Side-chain swaps in a minibinder against an Acetobacteraceae phosphotransferase

The target is a phosphotransferase from Acetobacteraceae.

Target sequence: MLTRDDILRHIPHQGASCLLDAATRWDETSLEATTRLHNVPANPYRVADHLPPITGIEMAMQAAALHGALTAHETRQGWLTSVRDVLIHCDRLDNPAWDSLTIIVTRKHQAHSGMIYDFTLTAPSAGLLLGGTGTVMLPTDKPS

Starting binder sequence: RVLRLDLDPEEEPVRRDGRDYTAAIFRYTDDGDEWELAYLVDDETGRSRLDYLAHNGVKVPYAR

Predicted starting complex, target first:
Amino acid sequence: MLTRDDILRHIPHQGASCLLDAATRWDETSLEATTRLHNVPANPYRVADHLPPITGIEMAMQAAALHGALTAHETRQGWLTSVRDVLIHCDRLDNPAWDSLTIIVTRKHQAHSGMIYDFTLTAPSAGLLLGGTGTVMLPTDKPS
Amino acid sequence: RVLRLDLDPEEEPVRRDGRDYTAAIFRYTDDGDEWELAYLVDDETGRSRLDYLAHNGVKVPYAR
């Protein structure tokens, strides 16, 4: 189990930009993380007095970055180049009935130039809030 | 209600603070609300970050 301080050592997101509180388990293909930051009023991702569901994509991207750091020693920062089959089942992520949210990412494909991750965001009483498949491009060869 | 999406970014070159970036902007509309999730990629280093989230044109910058 990794704490928030451990996560901050593995990914470039720092301070309030890090949306993950813990990584509870991981293996070669997947990682489970949790957060309580969805209910923090000072969360910098809040818009119009709520935490919008699309912020869950960023939560998933941070969890995927953590998984790559832990399993592949991947230090390159990638960027999201597509999101497919996105399902959004909620109007907001902040909800006092949901004490914590669970983020699961699963690596479906890995290449030198990029990765594909499936992701889900769930709440204990509501089930699936957000799901999808993200394609992440990684820097490869630099032109001189 | 379930919103189903496939999103590709609009990409554009951005020059900021003397450095070249590529902005990758994911846009969608949900029941009359317009949303943007914008990432900024440093062309020299390849480092990326969430640059802003926007709702109906109102940005909340996340660059820290």

All structures and outcomes described here are computed, and none comes from a measurement.

In the D6N and L50V variant, predicted recognition of the target is improved over the starting design. Binder Asp6, in the first strand, sits near the like-charged target Asp85. Asn6 sheds that charge while keeping the hydrogen bond to the Asp85 backbone and the contact with target Arg84. In the fifth strand, binder Val50 retains leucine's contact with target Tyr45 and adds Glu58. Relief of repulsion is a plausible cause, although the swaps are not separated. Both enter the baseline, the best design so far, on which each new variant is built.

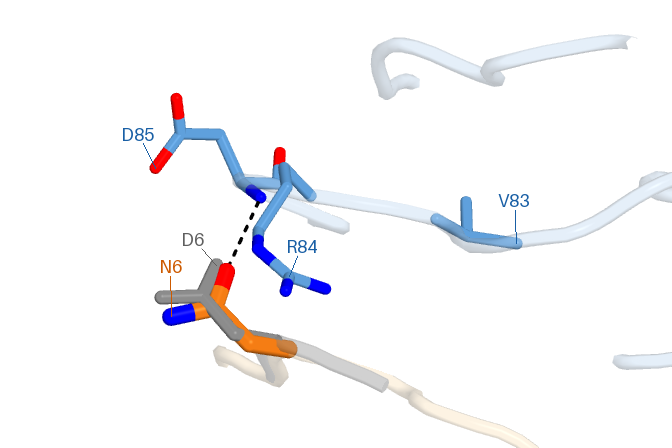
D6N is shown with target Val83, Arg84 and Asp85, the old side chain in gray, the new one in orange and target residues in blue. These views use one predicted model apiece and draw its polar contacts as dashes; the text counts only contacts that most of the models share.

If S48K and Y62V are tested together, they should come out level with the baseline. In the fifth strand, binder Ser48 hydrogen-bonds to the backbone of target Gly78, whereas Lys48 forms a salt bridge with target Glu58. In the binder's terminal loop, Val62 still meets target Pro44 and Tyr45 but lacks tyrosine's hydrogen bonds to Ser17 and Tyr45. Gains and losses may cancel, and neither swap is kept.

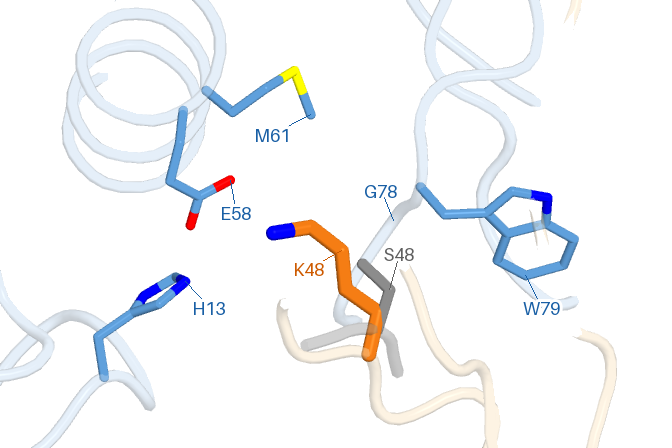
S48K is shown with target Glu58, Gly78 and Trp79.

F26L probably impairs binding to the target, according to the prediction. Binder Phe26, in the third strand, lies against target Leu80, Ser82 and Val83, while Leu26 only grazes Ile54, Ile57, Leu80 and Val83. Leucine is also hydrophobic, but apparently fills this space less well than a broad, flat ring. Phe26 stays.

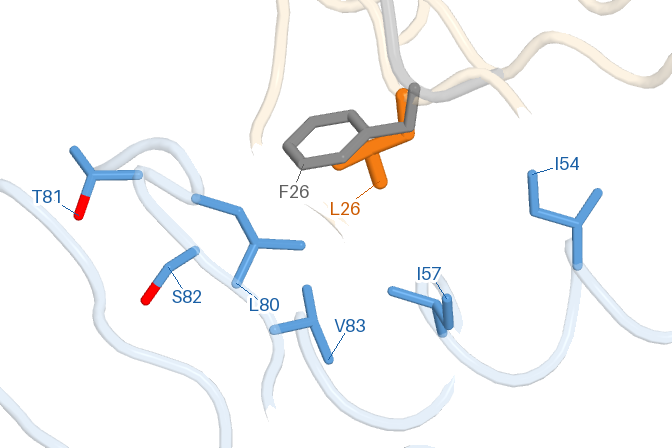
F26L is shown with target Ile54, Ile57, Leu80 and Val83.

D8S with Y39S counts as a heavy loser for predicted binding. In the baseline, binder loop residue Asp8 forms a salt bridge with target Arg84, and binder Tyr39, in the fourth strand, both hydrogen-bonds to and rests against target Glu58. The variant cannot be placed reliably on the target. Serine is uncharged and short, so either interaction could be forfeited. The baseline stands.

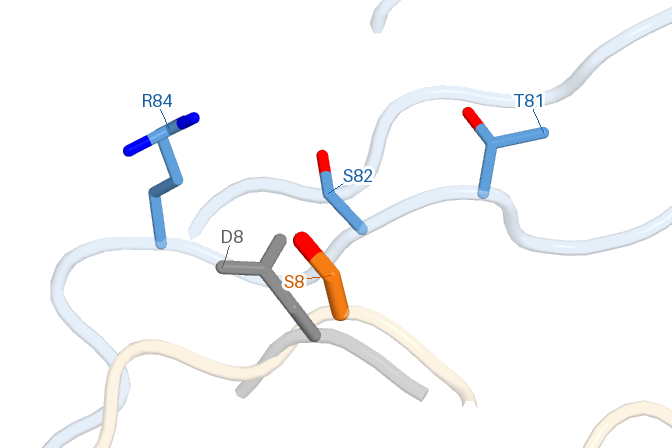
D8S is shown with target Thr81, Ser82 and Arg84.

The computed outcome of R1P is a complex of about the same stability. At the binder's amino terminus, Arg1 only brushes target Ile88 and His89, and Pro1 only brushes Ile88. Neither side chain appears to contribute much, and the swap is not adopted.

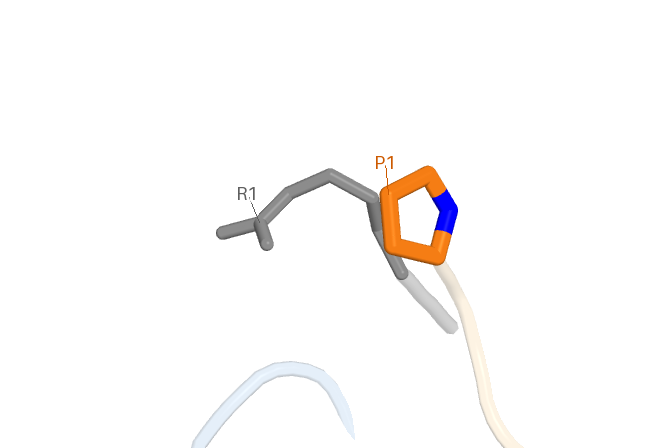
R1P is shown with no target residue near enough to draw.

After F26M and R47Y, the predicted affinity for the target is lower. Binder Met26 makes only glancing contact with target Leu80 and Val83, where phenylalanine is well seated. In the fifth strand, binder Tyr47 keeps arginine's contact with target Gln77 and adds Pro12. The resemblance to F26L points to the missing ring, without excluding an effect of Tyr47. Both swaps are dropped.

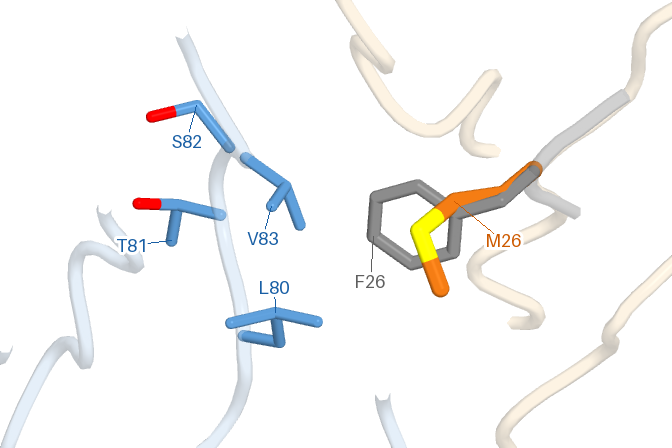
F26M is shown with target Leu80, Thr81, Ser82 and Val83.

In the Y39F and L53A variant, predicted recognition is far poorer than in the baseline, and no dependable complex emerges. Binder Phe39 lacks the hydroxyl that bonds to target Glu58. Binder Ala53, in the fifth strand, lacks most of the side chain that covers target Tyr45 and Val47. Either the polar or the hydrophobic loss could be responsible, and neither swap is kept.

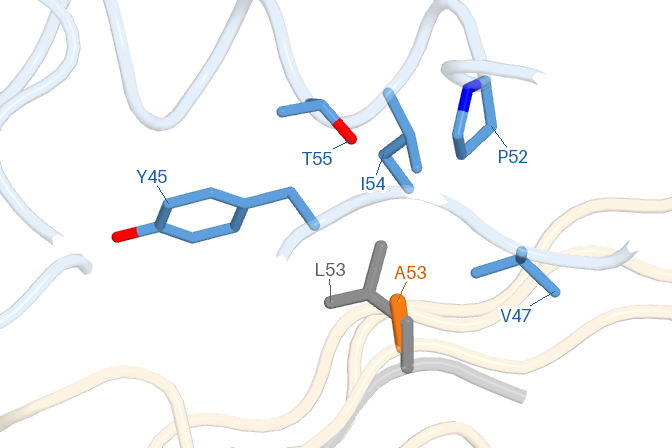
L53A is shown with target Tyr45, Val47 and Ile54.

If L7Q and G46Y are tested together, they should come out far behind the baseline. The backbone of binder Leu7 hydrogen-bonds to target Val83 and Arg84, while binder Gly46 skims target Gln77, Gly78, Trp79 and Pro139. The variant's position on the target is uncertain. Glutamine may be too polar beside target Val83, or tyrosine too bulky for the glycine site. Both are discarded.

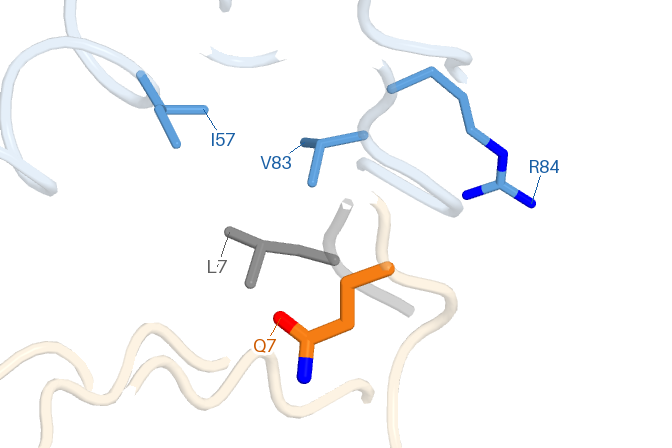
L7Q is shown with target Ile57, Val83 and Arg84.

L7M with S48Y is modelled as a probable impairment. Binder Met7 keeps the backbone pairing with target Val83 but loses the bond to Arg84, and binder Leu5 loses its backbone bond to target Asp85. Binder Tyr48 spreads over target Gln77, Gly78 and Trp79, trading serine's bond to Gly78 for a backbone bond to Gln77. Looser strand pairing may outweigh the added surface. The baseline is unchanged.

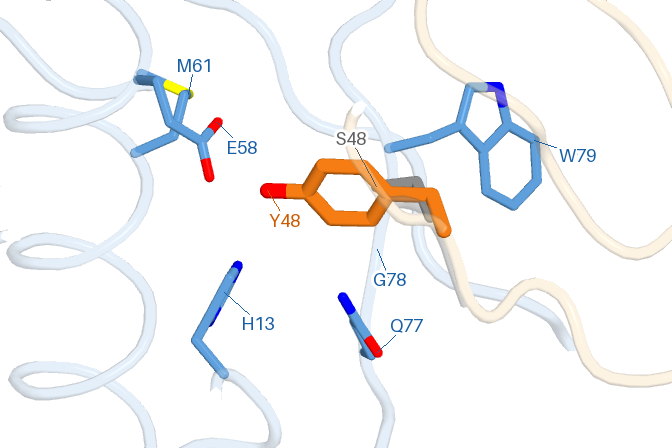
S48Y is shown with target Gln77, Gly78 and Trp79.

Y28I with R47V counts as neutral for predicted binding. In the third strand, binder Ile28 keeps tyrosine's contact with target Ile54 but not Ile88, and binder Val47 meets target Gln77 as arginine does. Smaller branched side chains seem adequate here, though neither is adopted. The bond from binder Leu5 to target Asp85 disappears again, so its loss need not mean a poorer design.

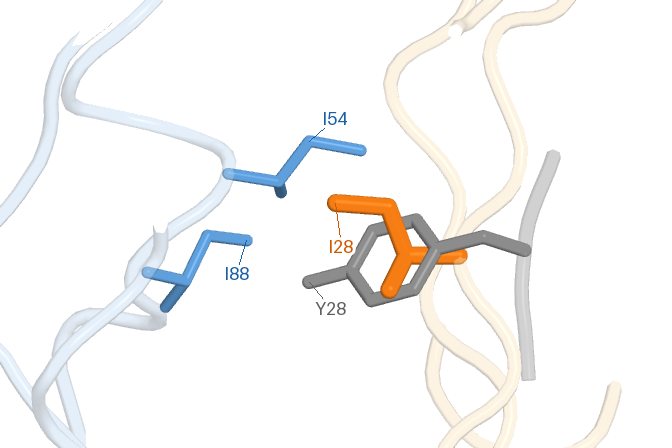
Y28I is shown with target Ile54 and Ile88.

The computed outcome of L3F with F26Y is a less stable complex. In the first strand, binder Phe3 preserves leucine's backbone pairing and packing with target Ile88. Binder Tyr26 gains hydrogen bonds to the backbone of target Leu80 and Thr81 but no longer lies against Ser82 and Val83. The hydroxyl may shift the ring out of its seat, although Phe3 could share the blame. Neither swap is kept.

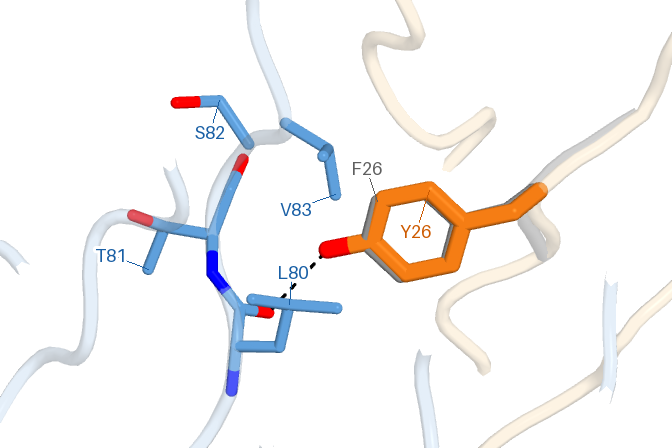
F26Y is shown with target Leu80, Thr81, Ser82 and Val83.

After A24L and L53I, the predicted affinity is higher. Binder Ala24, in the third strand, has no consistent partner, whereas Leu24 reaches target Trp79. Binder Ile53 covers target Tyr45 and Val47 as leucine does. New hydrophobic contact with the tryptophan is an appealing explanation, but the reshaped side chain at binder position 53 may also help. Both swaps join the baseline.

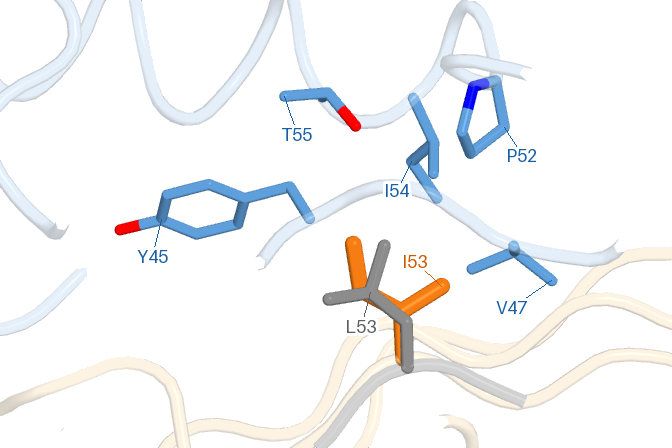
L53I is shown with target Tyr45, Val47, Ile54 and Thr55.

In the W35F and Y39R variant, predicted recognition is far poorer than in the baseline. In the fourth strand, binder Phe35 retains tryptophan's contacts with target His50 and Pro52 but loses Val47. Binder Arg39 forms a salt bridge with target Glu58 yet gives up tyrosine's packing against Glu58 and Leu80. The charge pair apparently cannot offset the reduced aromatic contact, and both swaps are rejected.

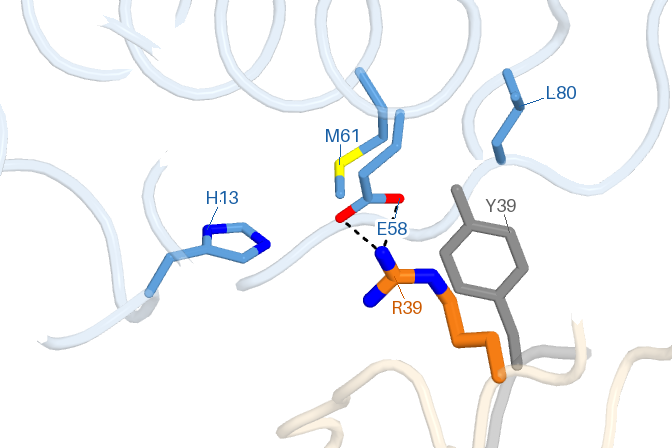
Y39R is shown with target Glu58, Met61 and Leu80.

If Y62K is tested, it should come out ahead of the baseline. Binder Tyr62 now rests only on target Pro44, which Lys62 scarcely reaches. Elsewhere, contact with target Ile54 passes from binder Leu37 to binder Trp35. These contacts do not explain the predicted gain. Lys62 is carried forward.

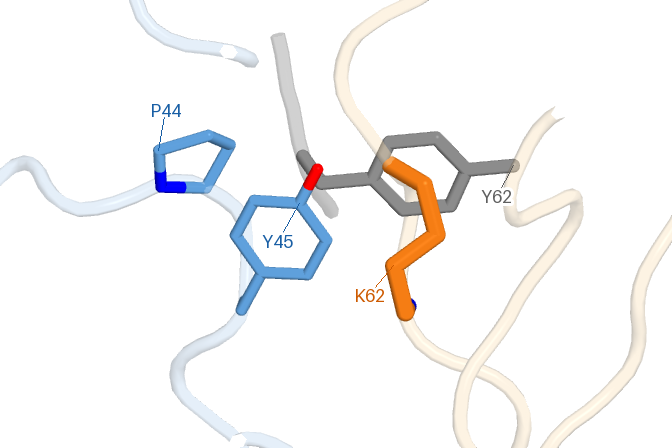
Y62K is shown with target Pro44 and Tyr45.

L7W is modelled as a probable impairment, and a large one. Binder Trp7 keeps leucine's pairing and packing with target Val83 and also reaches Ile54 and Ile57. However, its backbone bond to target Arg84 is lost, along with contacts from binder Val2, Leu5 and Phe26 to target Leu87, Asp85 and Thr81, respectively. The bulky indole may wedge the paired strands apart. Leu7 stays.

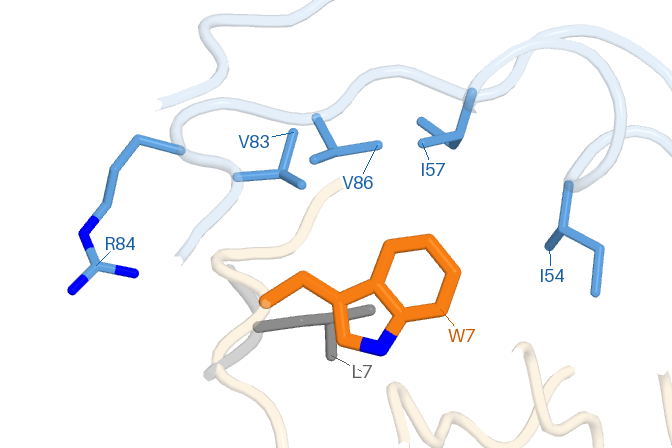
L7W is shown with target Ile54, Ile57, Val83 and Arg84.

Y28D with L37V counts as a severe loss for predicted binding, leaving no trustworthy model of the complex. In the baseline, binder Tyr28 contacts target Ile54, and binder Leu37, in the fourth strand, contacts target Ile57. Aspartate brings a charge to this nonpolar patch, unlike the isoleucine tolerated earlier, and valine has a shorter reach than leucine. Either could do the damage, and both are dropped.

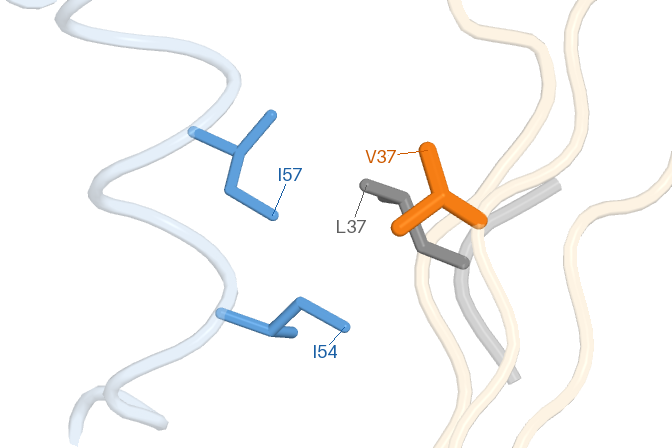
L37V is shown with target Ile54 and Ile57.

The computed outcome of H55L is a more stable complex. Binder His55, in the fifth strand, makes only marginal contact with target Val47 and Ala48, whereas Leu55 settles against Val47. An aliphatic side chain probably suits this valine better than a polar imidazole does. The swap is made alone, so it earns the credit, and it enters the baseline.

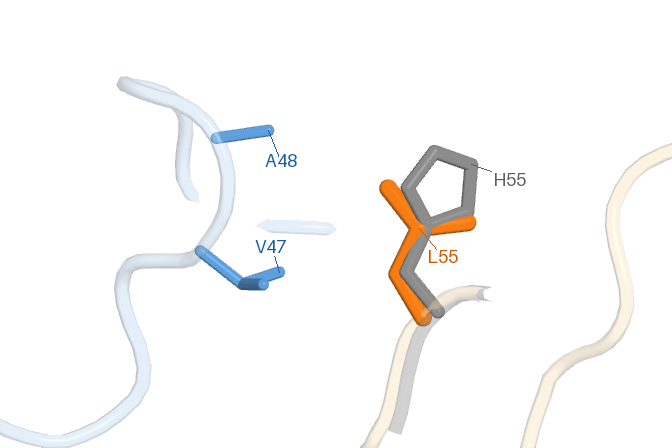
H55L is shown with target Val47 and Ala48.

After P9K and Y39H, the predicted affinity is much lower. Binder loop residue Lys9 keeps proline's contact with target Thr81 and adds a backbone hydrogen bond to it. Binder His39 hardly reaches target Glu58, losing tyrosine's hydrogen bond there and its contact with Leu80. Histidine is plausibly too short, though removing proline may also loosen the loop. Neither swap is kept.

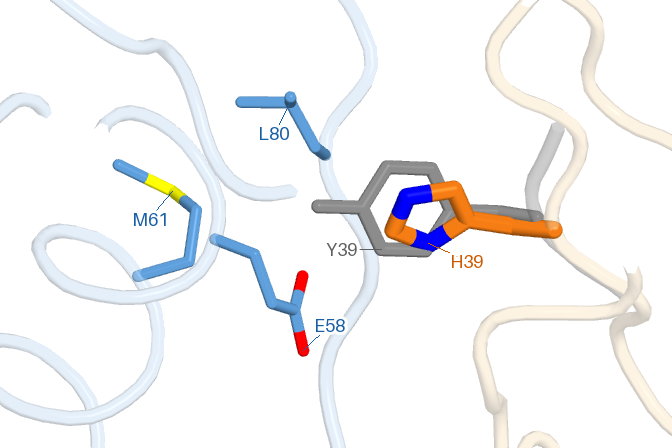
Y39H is shown with target Glu58, Met61 and Leu80.

In the L37Y variant, predicted recognition is far poorer than in the baseline. Binder Tyr37 meets target Ile54 instead of leucine's partner, Ile57. Binder Ile53 exchanges target Ile54 for Val47, and binder Phe26 loses target Thr81 and Ser82. The larger ring seems to crowd the target helix and displace neighboring contacts. Leu37 stays.

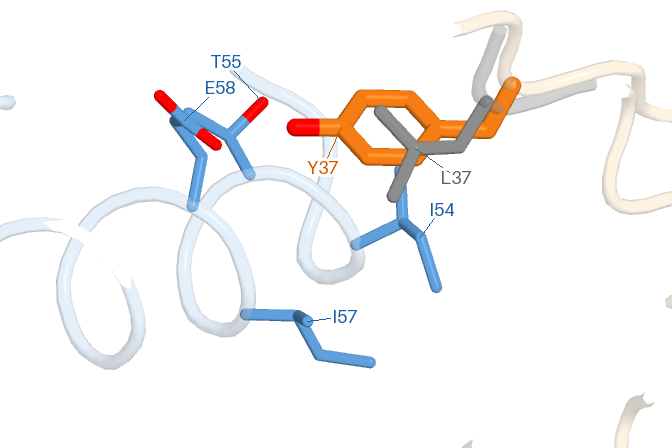
L37Y is shown with target Ile54, Thr55, Ile57 and Glu58.

The best design overall carries D6N, A24L, L50V, L53I, H55L and Y62K. It is predicted to bind far better than the starting design, and its interface is modelled with confidence.

Final binder sequence: RVLRLNLDPEEEPVRRDGRDYTALIFRYTDDGDEWELAYLVDDETGRSRVDYIALNGVKVPKAR

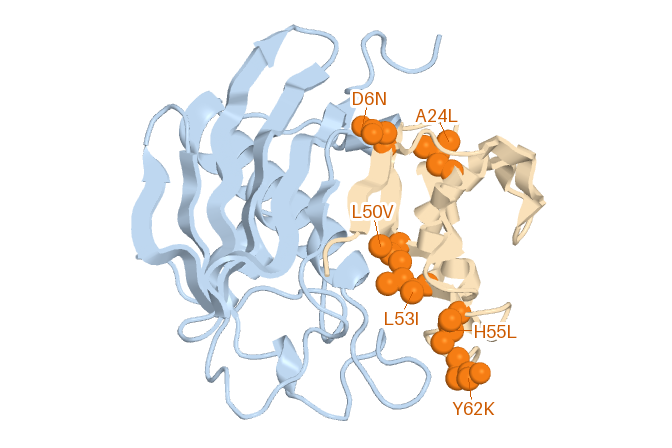
The whole final complex is shown with the target in pale blue, the binder in pale orange and side chains that differ from the start as orange spheres.

The predictions favor a binder whose first strand pairs through the backbones of Leu3, Leu5 and Leu7 with the target stretch from Val83 to Ile88. Along this edge, the best design places neutral Asn6 beside target Asp85 and acidic Asp8 beside target Arg84. The center appears to need closely fitted side chains: binder Leu7 against target Val83, binder Phe26 against target Leu80 to Ser82, and binder Leu37 against target Ile57. Binder Tyr39 offers both a ring and a hydroxyl to target Glu58, and every variant replacing it fares far worse, although each includes a second swap.

Around that center, the predictions favor aliphatic side chains, most clearly binder Leu55 against target Val47. Paired swaps also support binder Leu24 against target Trp79, and binder Val50 and Ile53 against target Tyr45. Lysine is preferred to tyrosine at binder position 62 for unclear reasons, and position 1 seems to matter little. The predictions disfavor bulky aromatics at binder positions 7 and 37, each tested replacement of Phe26 or Tyr39 and, less certainly, an acidic side chain facing target Ile54. A new hydrogen bond or salt bridge is not expected to help when it comes at the cost of central packing.